# Tuning a nanobody against a Leifsonia protein

The target is an N-acetyltransferase domain-containing protein from Leifsonia, and the sequence used here may be just one domain of it. The site combines an exposed strand near the N-terminus, a helix with a tryptophan among charged residues, and a nearby loop.

Target sequence: MSETTIRRNDEGGRYELSIDGEIAGYADFRQQPGSIIVTHTQTLRDFKGHGVATRLTEWMLADARDRGERVVPKCPFLVEYLETHHQFDDIIDRG

Starting nanobody: QVQLVESGGGLVQPGRSLRLSCAASGYSISNSYGAWYRQAPGKQRELVASIFSDDSTAYADSVKGRFTISRDNGKNTVYLQMNSLKPEDTAVYYCNVNFYNYWGQGTQVTVSS

Predicted structure:
């Protein structure tokens, strides 16, 4: 059975999703006071079609909300996700 | 209105297991996001496990291989099976569904000799 883990790598400025110890995707961010700017989301080739980007995005948004951080969406996947999912609108900063 | 009631916590020795339950009312958890968070004294609350609408799961590195999140749609309940408990797992555990920003009282887990 595959095991998915997600961590926030503050030193590298990214959320990382791993499946069975292999990085399957990541979301790059730049830290600001009280917010993160999400600049890039990548699903690695061997893991496309496994829902990696959606799971990573939802974990990241839930984690940022719990940390009291706002999110500035600058990557195409996150921008598109937020057009059809509004449960995080309270933490989104489109400035 | 959505209500979440966490239960199943307790005082246990290291290496033992506990199963936490999160009973939801006012909201159906079928095909819905569920999550468990924990907060130790003096620390920030952290996301521990998630179960997604397609039943896939994800875990924080700190609980990898030891915790399992699941849900029972018939009982409208989300579970967290916690195995191989460590003193570092001591915290109040909270559940969350569908990304709503509500927090109940939680259930205390204490792992101590």
């Amino acid at each position: 059975m595959s095991e998915t883990t997600i961590r926030r790598n503050d030193e590298g400025g990214r959320y990382e999703l791993s499946i069975d110890g292999e990085i399957a995707g990541y979301a790059d961010f730049r830290q600001q006071p009280g917010s993160i700017i999400v600049t890039h989301t990548q699903t690695l080739r061997d893991f496309k079609g496994h829902g990696v980007a959606t799971r990573l995005t939802e974990w990241m948004l839930a984690d940022a909300r719990d940390r009291g951080e706002r999110v500035v969406p600058k990557c195409p996947f996150l921008v598109e996700y937020l057009e059809t999912h509004h449960q995080f609108d309270d933490i989104i900063d489109r400035g | 209105q959505v209500q979440l009631v966490e239960s199943g916590g307790g005082l246990v020795q290291p290496g033992r297991s506990l199963r936490l339950s999160c009973a939801a009312s006012g909201y159906s958890i079928s095909n819905s996001y569920g999550a468990w968070y924990r907060q130790a004294p003096g620390k920030q609350r952290e996301l521990v496990a998630s179960i997604f609408s397609d039943d896939s799961t994800a875990y924080a590195d700190s609980v990898k291989g030891r915790f399992t999140i699941s849900r029972d749609n018939g009982k409208n309940t989300v579970y967290l099976q916690m195995n191989s408990l460590k003193p570092e797992d001591t915290a109040v555990y909270y559940c969350n569904v569908n990304f709503y920003n509500y927090w109940g009282q939680g259930t205390q887990v204490t792992v101590s000799s």

Residues are numbered sequentially along each chain, with no antibody scheme. All structures and effects here are computed, and none has been confirmed by experiment.

At the start, the nanobody's CDR2 lies against the target's strand at Thr4 and Ile6 and its helix at Arg55, Glu58 and Trp59. CDR3 meets the helix around the target's Arg65, while framework residues form salt bridges with the target's Arg7 and Asp66.

Every mutation is in the nanobody. Each mutant is built from, and compared with, the best design so far, called the reference.

## 1. What does p.Thr57His/p.Asn101Arg do?

It causes a large predicted loss, and the complex has no reliable arrangement. In the reference, CDR2's Thr57 grazes the target's Thr4 and Arg55, while CDR3's Asn101 rests against its Arg65. Putting one arginine beside another could be repulsive, but the bulkier histidine may also be responsible.

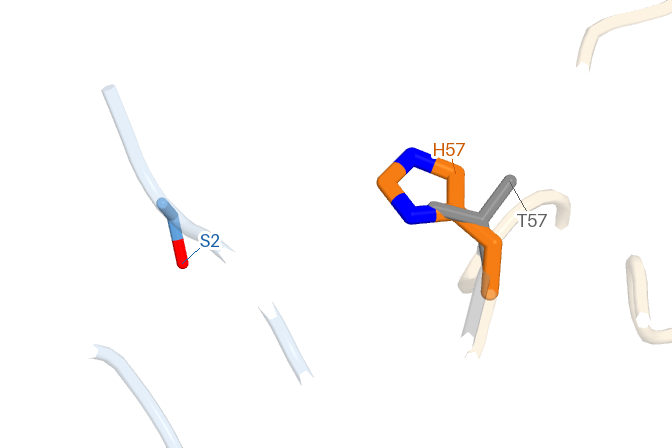
The p.Thr57His mutation near the target's Ser2, with the old side chain gray, the new one orange and target residues blue. Each close-up shows one of several predicted models, with close polar atoms joined by dashes; some don't hold up in repeat predictions, and the text doesn't count them.

## 2. How does p.Phe52Tyr fare in CDR2?

The predicted loss is large. The nanobody's Phe52 lies against the target's Arg55 and Glu58, whose side chains offer nonpolar stems to an aromatic ring. Tyrosine adds only a hydroxyl, yet no dependable binding mode emerges. The extra group may lack room or a hydrogen-bond partner.

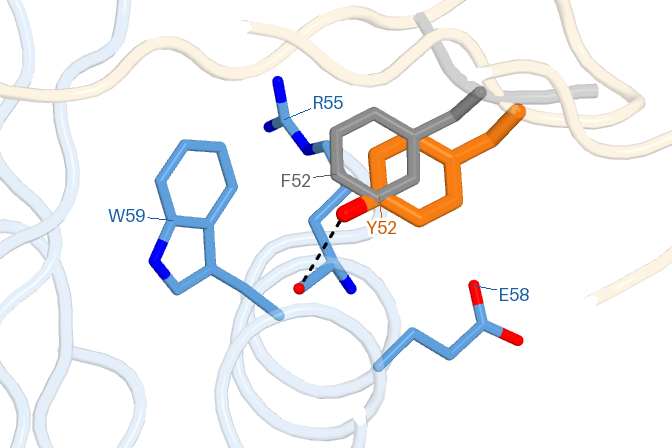
The p.Phe52Tyr mutation with the target's Arg55, Glu58 and Trp59.

## 3. What follows from p.Ser32Val/p.Asn101Leu?

A large predicted loss follows, with the nanobody's placement left uncertain. Its CDR1 residue Ser32 makes no lasting target contact, whereas Asn101 sits against the target's Arg65. Both mutations trade polar groups for hydrophobic ones, and their effects cannot be separated.

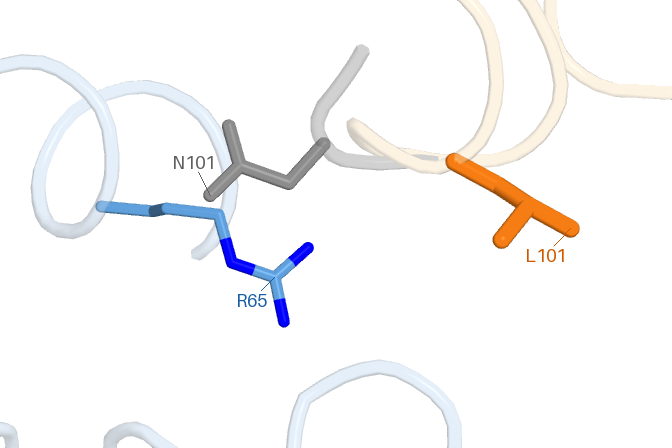
The p.Asn101Leu mutation beside the target's Arg65.

## 4. What happens with p.Phe52Ala?

This mutant suffers a large predicted loss and cannot be placed with confidence. Alanine removes the ring that covers the target's Arg55 and Glu58. With tyrosine also faring poorly, the position seems to need a closely fitting nonpolar shape.

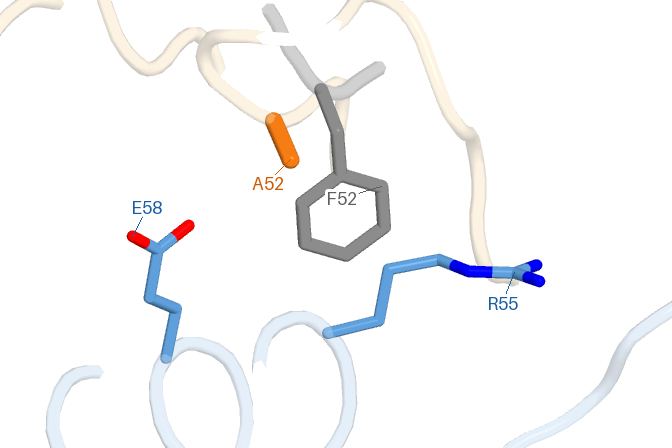
The p.Phe52Ala mutation with the target's Arg55 and Glu58.

## 5. Where does p.Tyr33Phe/p.Asn101Pro lead?

It leads to a predicted gain, and both mutations enter the reference. In CDR1, Tyr33 brushes the target's Ala62, and Phe33 brushes its Glu58 instead. In CDR3, Pro101 touches the target's Arg65 more lightly than asparagine does.

These faint contacts do not explain the gain. Proline may steady the loop by restricting its backbone, but this mutant cannot divide the credit.

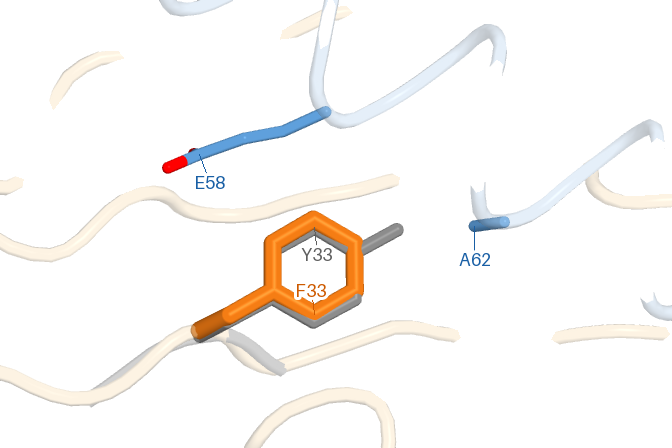
The p.Tyr33Phe mutation near the target's Glu58 and Ala62.

## 6. What is the effect of p.Tyr100Thr in CDR3?

The prediction is essentially unchanged, so the reference keeps Tyr100. Both tyrosine and the much smaller threonine just skim the target's Arg65, suggesting that this ring contributes little to the interface.

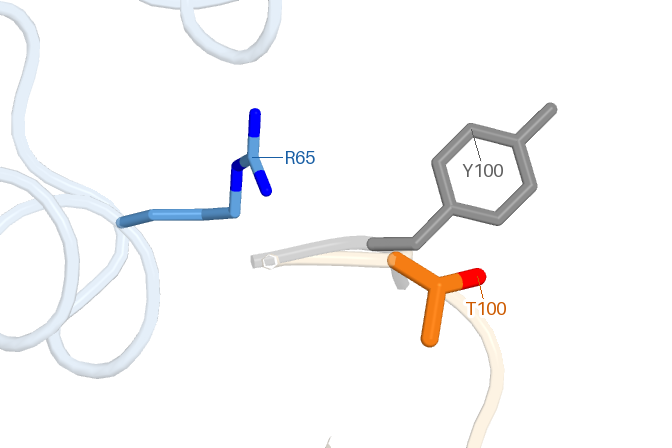
The p.Tyr100Thr mutation beside the target's Arg65.

## 7. How does p.Phe52Leu compare?

It shows a large predicted loss, with no trustworthy model of the complex. In the current reference, Phe52 leans on the target's Arg55. Leucine is hydrophobic too, but smaller and branched, so the flat ring probably matters as well as the nonpolar character.

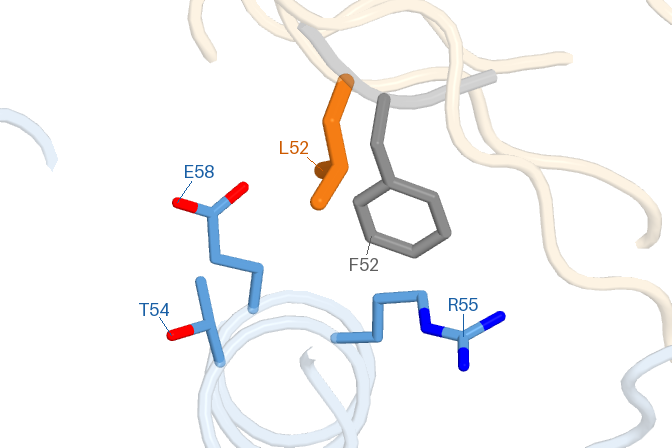
The p.Phe52Leu mutation with the target's Thr54, Arg55 and Glu58.

## 8. What comes of p.Ala58Phe/p.Tyr59Arg in CDR2?

The result is a large predicted loss and an unresolved binding mode. The nanobody's Ala58 nestles among the target's Thr4, Ile6 and Trp59. Its Tyr59 contacts the target's Glu3 and forms backbone-to-backbone hydrogen bonds with Thr4 and Ile6, much as paired strands do.

Arginine could in principle make the same backbone bonds, while phenylalanine might wedge the chains apart. Crowding is plausible, though neither mutation is tested alone.

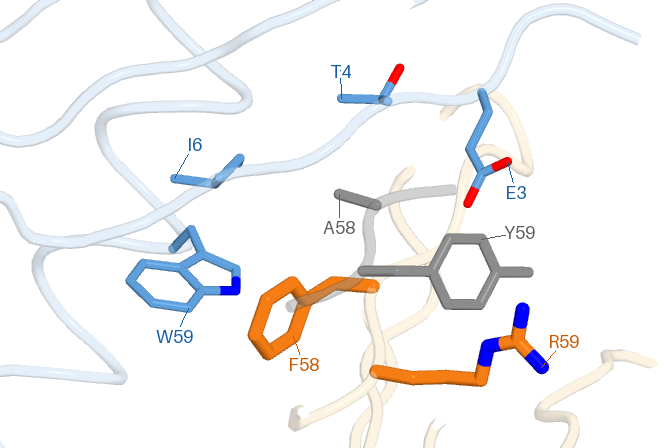
The p.Ala58Phe/p.Tyr59Arg mutations with the target's Glu3, Thr4, Ile6 and Trp59.

## 9. What does p.Ser50Asp/p.Ala58Ser change?

Together they bring a large predicted loss, and the nanobody finds no convincing position. In the reference, CDR2's Ser50 and Ala58 both touch the target's Trp59, and Ala58 also meets its Thr4 and Ile6. Burying a new charge or hydroxyl against this largely nonpolar patch could be costly, so either mutation may contribute.

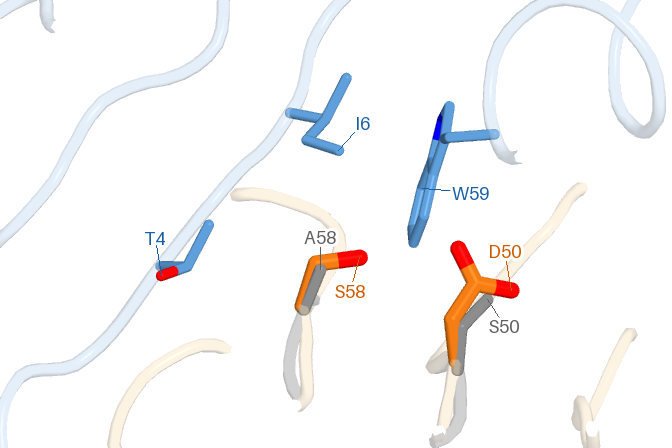
The p.Ser50Asp/p.Ala58Ser mutations, laid onto the reference pose, with the target's Thr4, Ile6 and Trp59.

## 10. How does p.Ser50Thr turn out?

It ends in a large predicted loss, without a reliable bound structure. Threonine keeps serine's hydroxyl and adds just a methyl group. Since Ser50 already sits against the target's Trp59, there may be no space for a branched side chain.

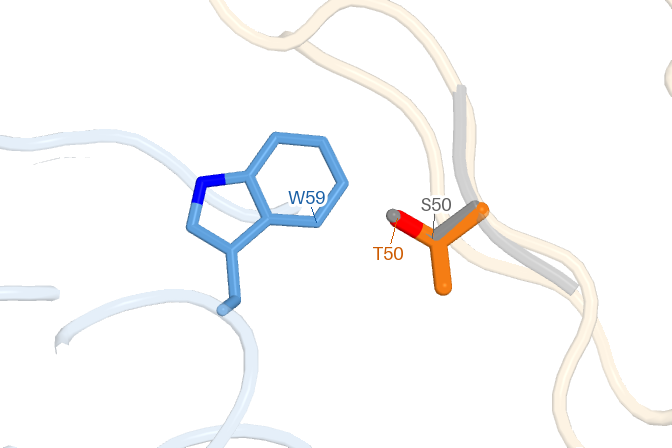
The p.Ser50Thr mutation beside the target's Trp59.

## 11. What happens under p.Ser50Pro/p.Tyr100Phe?

A large predicted loss results, and the docking is uncertain. Proline replaces the serine facing the target's Trp59, adding bulk and removing a backbone hydrogen-bond donor. The nanobody's Tyr100 only grazes the target's Arg65 and tolerates threonine, which makes position 50 the likelier cause, though not a proven one.

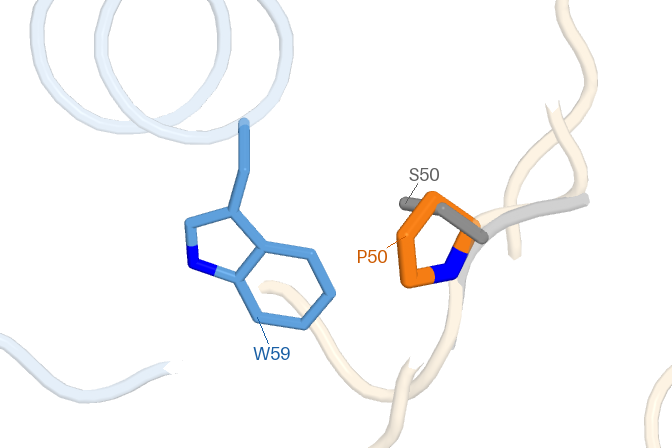
The p.Ser50Pro mutation, laid onto the reference pose, beside the target's Trp59.

## 12. What is the outcome of p.Thr57Leu/p.Pro101Leu?

The pair incurs a large predicted loss and yields no credible complex. Both original residues make only glancing contacts, Thr57 with the target's Thr4 and Arg55, and Pro101 with its Arg65. Those contacts explain little, and either leucine might instead alter the shape of its loop.

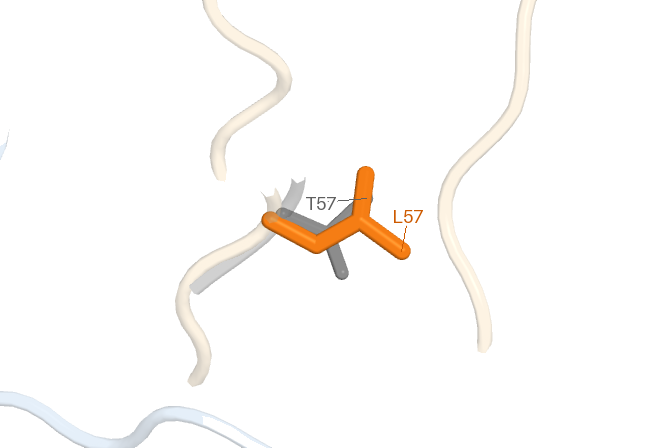
The p.Thr57Leu mutation, laid onto the reference pose, with no target residue close enough to draw.

## 13. How does the nanobody respond to p.Phe52Lys/p.Thr57Asp?

It takes a large predicted loss, with no settled orientation on the target. Lysine replaces the ring lying on the target's Arg55 with a like charge. Aspartate replaces a threonine that lightly touches the target's Thr4 and Arg55. Losing Phe52 could be enough, given the earlier single mutants, so the aspartate cannot be judged.

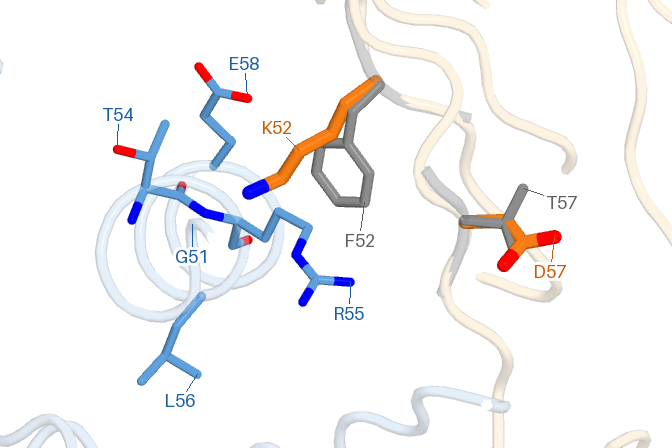
The p.Phe52Lys/p.Thr57Asp mutations, laid onto the reference pose, near the target's Thr54, Arg55 and Glu58.

## 14. What does p.Asn98Gly do in CDR3?

It delivers a predicted gain and joins the reference. Asparagine and glycine both make only marginal contact with the target's Gln87. Elsewhere, however, the backbone of the nanobody's Thr57 now hydrogen-bonds to the target's Arg55.

Glycine allows backbone angles that most residues resist. It may let the neighboring Phe99, the main contact in CDR3, settle better and shift the whole nanobody slightly.

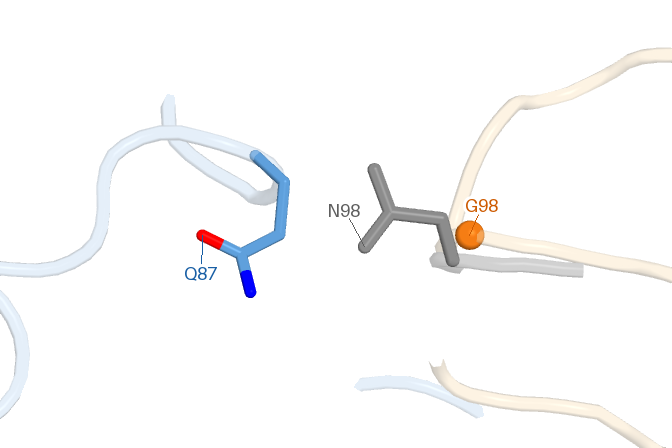
The p.Asn98Gly mutation near the target's Gln87.

## 15. Where does p.Ser56Arg leave the design?

It leaves a large predicted loss and no well-defined complex. CDR2's Ser56 sits just within reach of the target's Arg55. A long, positive side chain here could repel or crowd that arginine, which also contacts the nanobody's Phe52 and Thr57.

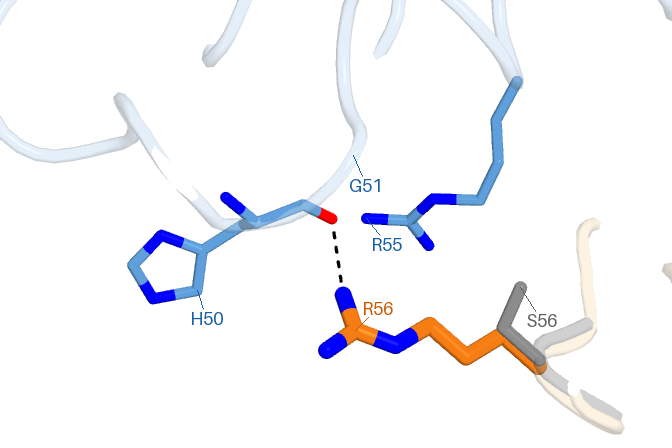
The p.Ser56Arg mutation with the target's His50, Gly51 and Arg55.

## 16. What follows from the reversion p.Pro101Asn?

The reversion carries a large predicted loss, although the nanobody can still be placed on the target. Both residues only brush the target's Arg65, so direct contact does not account for the difference. This mutant isolates the value of Pro101 in the current reference, and fits the idea that proline holds CDR3 in a useful shape.

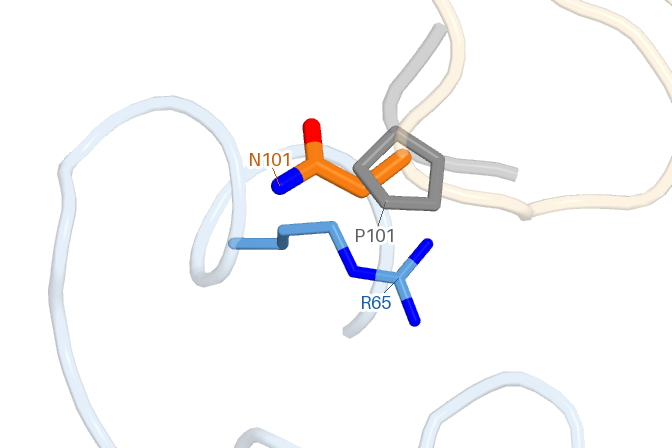
The p.Pro101Asn mutation beside the target's Arg65.

## 17. How does p.Phe52Leu/p.Pro101Asn perform?

Its predicted loss is large. Leu52 still lies against the target's Arg55 and Glu58, as phenylalanine does, but Asn101 lacks even proline's light touch on the target's Arg65. The nanobody also loses the bond from Thr57 to the target's Arg55 and the contact from Ala58 to the target's Thr4.

Each mutation has already been unfavorable alone, so both may contribute to this looser modelled fit.

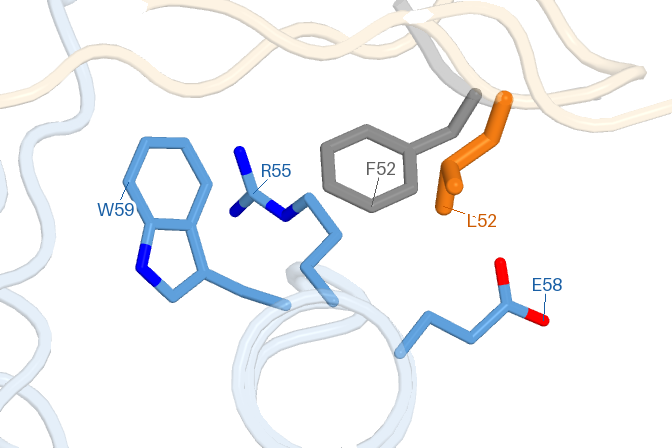
The p.Phe52Leu mutation with the target's Arg55, Glu58 and Trp59.

## 18. What is the effect of p.Ser53Ala in CDR2?

A predicted gain makes this mutant the reference. Neither serine nor alanine holds a persistent contact with the target, so the contacts offer no explanation. Removing the hydroxyl might subtly change how the loop presents the adjacent Phe52.

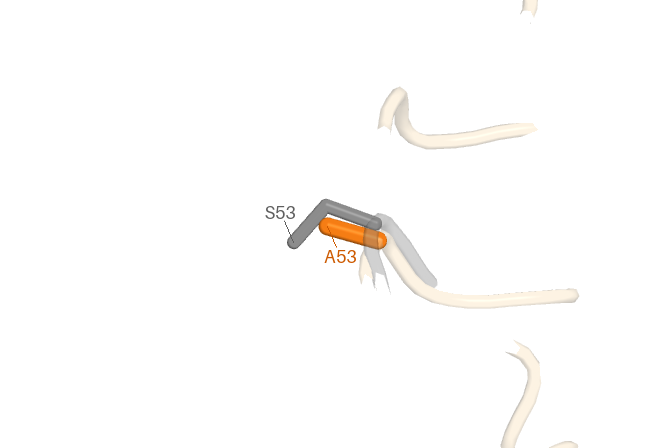
The p.Ser53Ala mutation, with no target residue close enough to draw.

## 19. What comes of p.Phe33Tyr/p.Phe52Leu?

A large predicted loss comes with an uncertain binding mode. In the reference, Phe33 skims the target's Glu58 and Ala62, while Phe52 rests on its Arg55 and Glu58. Leucine at position 52 already fares badly alone, so this mutant says little about restoring Tyr33.

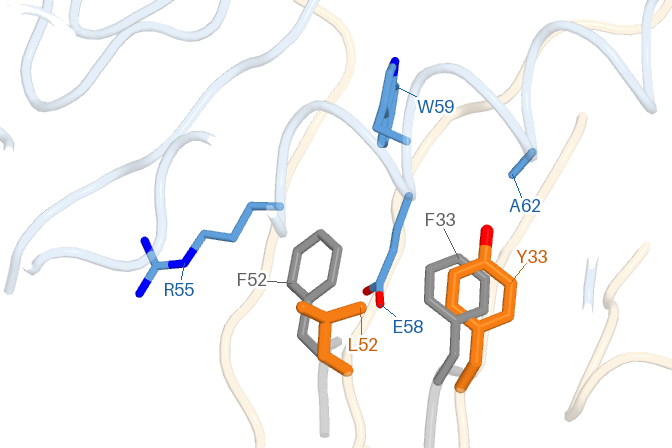
The p.Phe33Tyr/p.Phe52Leu mutations with the target's Arg55, Glu58, Trp59 and Ala62.

## What does this target want from a binder?

The best design is mutant 18, which carries p.Tyr33Phe/p.Ser53Ala/p.Asn98Gly/p.Asn101Pro. It shows a large predicted gain over the start, and its interface is modelled with confidence.

Final nanobody: QVQLVESGGGLVQPGRSLRLSCAASGYSISNSFGAWYRQAPGKQRELVASIFADDSTAYADSVKGRFTISRDNGKNTVYLQMNSLKPEDTAVYYCNVGFYPYWGQGTQVTVSS

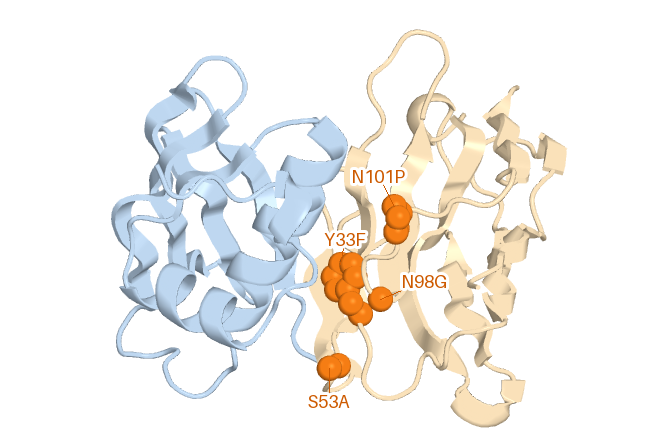
The final complex, with the target pale blue, the nanobody pale orange and the side chains that differ from the start as orange spheres.

The predictions favor preserving the central CDR2 contacts. The nanobody's Phe52 supplies a flat, nonpolar ring for the target's Arg55 and Glu58, and tyrosine, leucine and alanine are all poor substitutes. Its small Ser50 and Ala58 fit against the target's Trp59, alongside framework Leu47 and Ala60. The backbone of its Tyr59 pairs with the target's Thr4 and Ile6, and that of Thr57 bonds to the target's Arg55.

Other anchors persist in the models but are never mutated, so their needs are inferred from contacts alone. The nanobody's aromatic Phe99 lies among the target's Glu58, Ala62, Gln87 and Phe88, and its backbone bonds to the target's Arg65. In the framework, positive Arg45 pairs with the target's Asp66, supported by Tyr37, and negative Asp61 pairs with the target's Arg7. The nanobody's Asp61, Lys64 and Gly65 also meet the target's strand region at Thr5 and Glu3.

The predicted gains come from positions with little or no direct contact, probably through loop shape. The models favor Gly98, Pro101 and Ala53 in the nanobody, while Phe33 has no separately shown benefit and position 100 accepts threonine. They argue against replacing Phe52 or Pro101, enlarging Ser50, or putting arginine at position 56 beside the target's Arg55. Changes at nanobody positions 57 to 59 also look risky, although that evidence comes only from double mutants.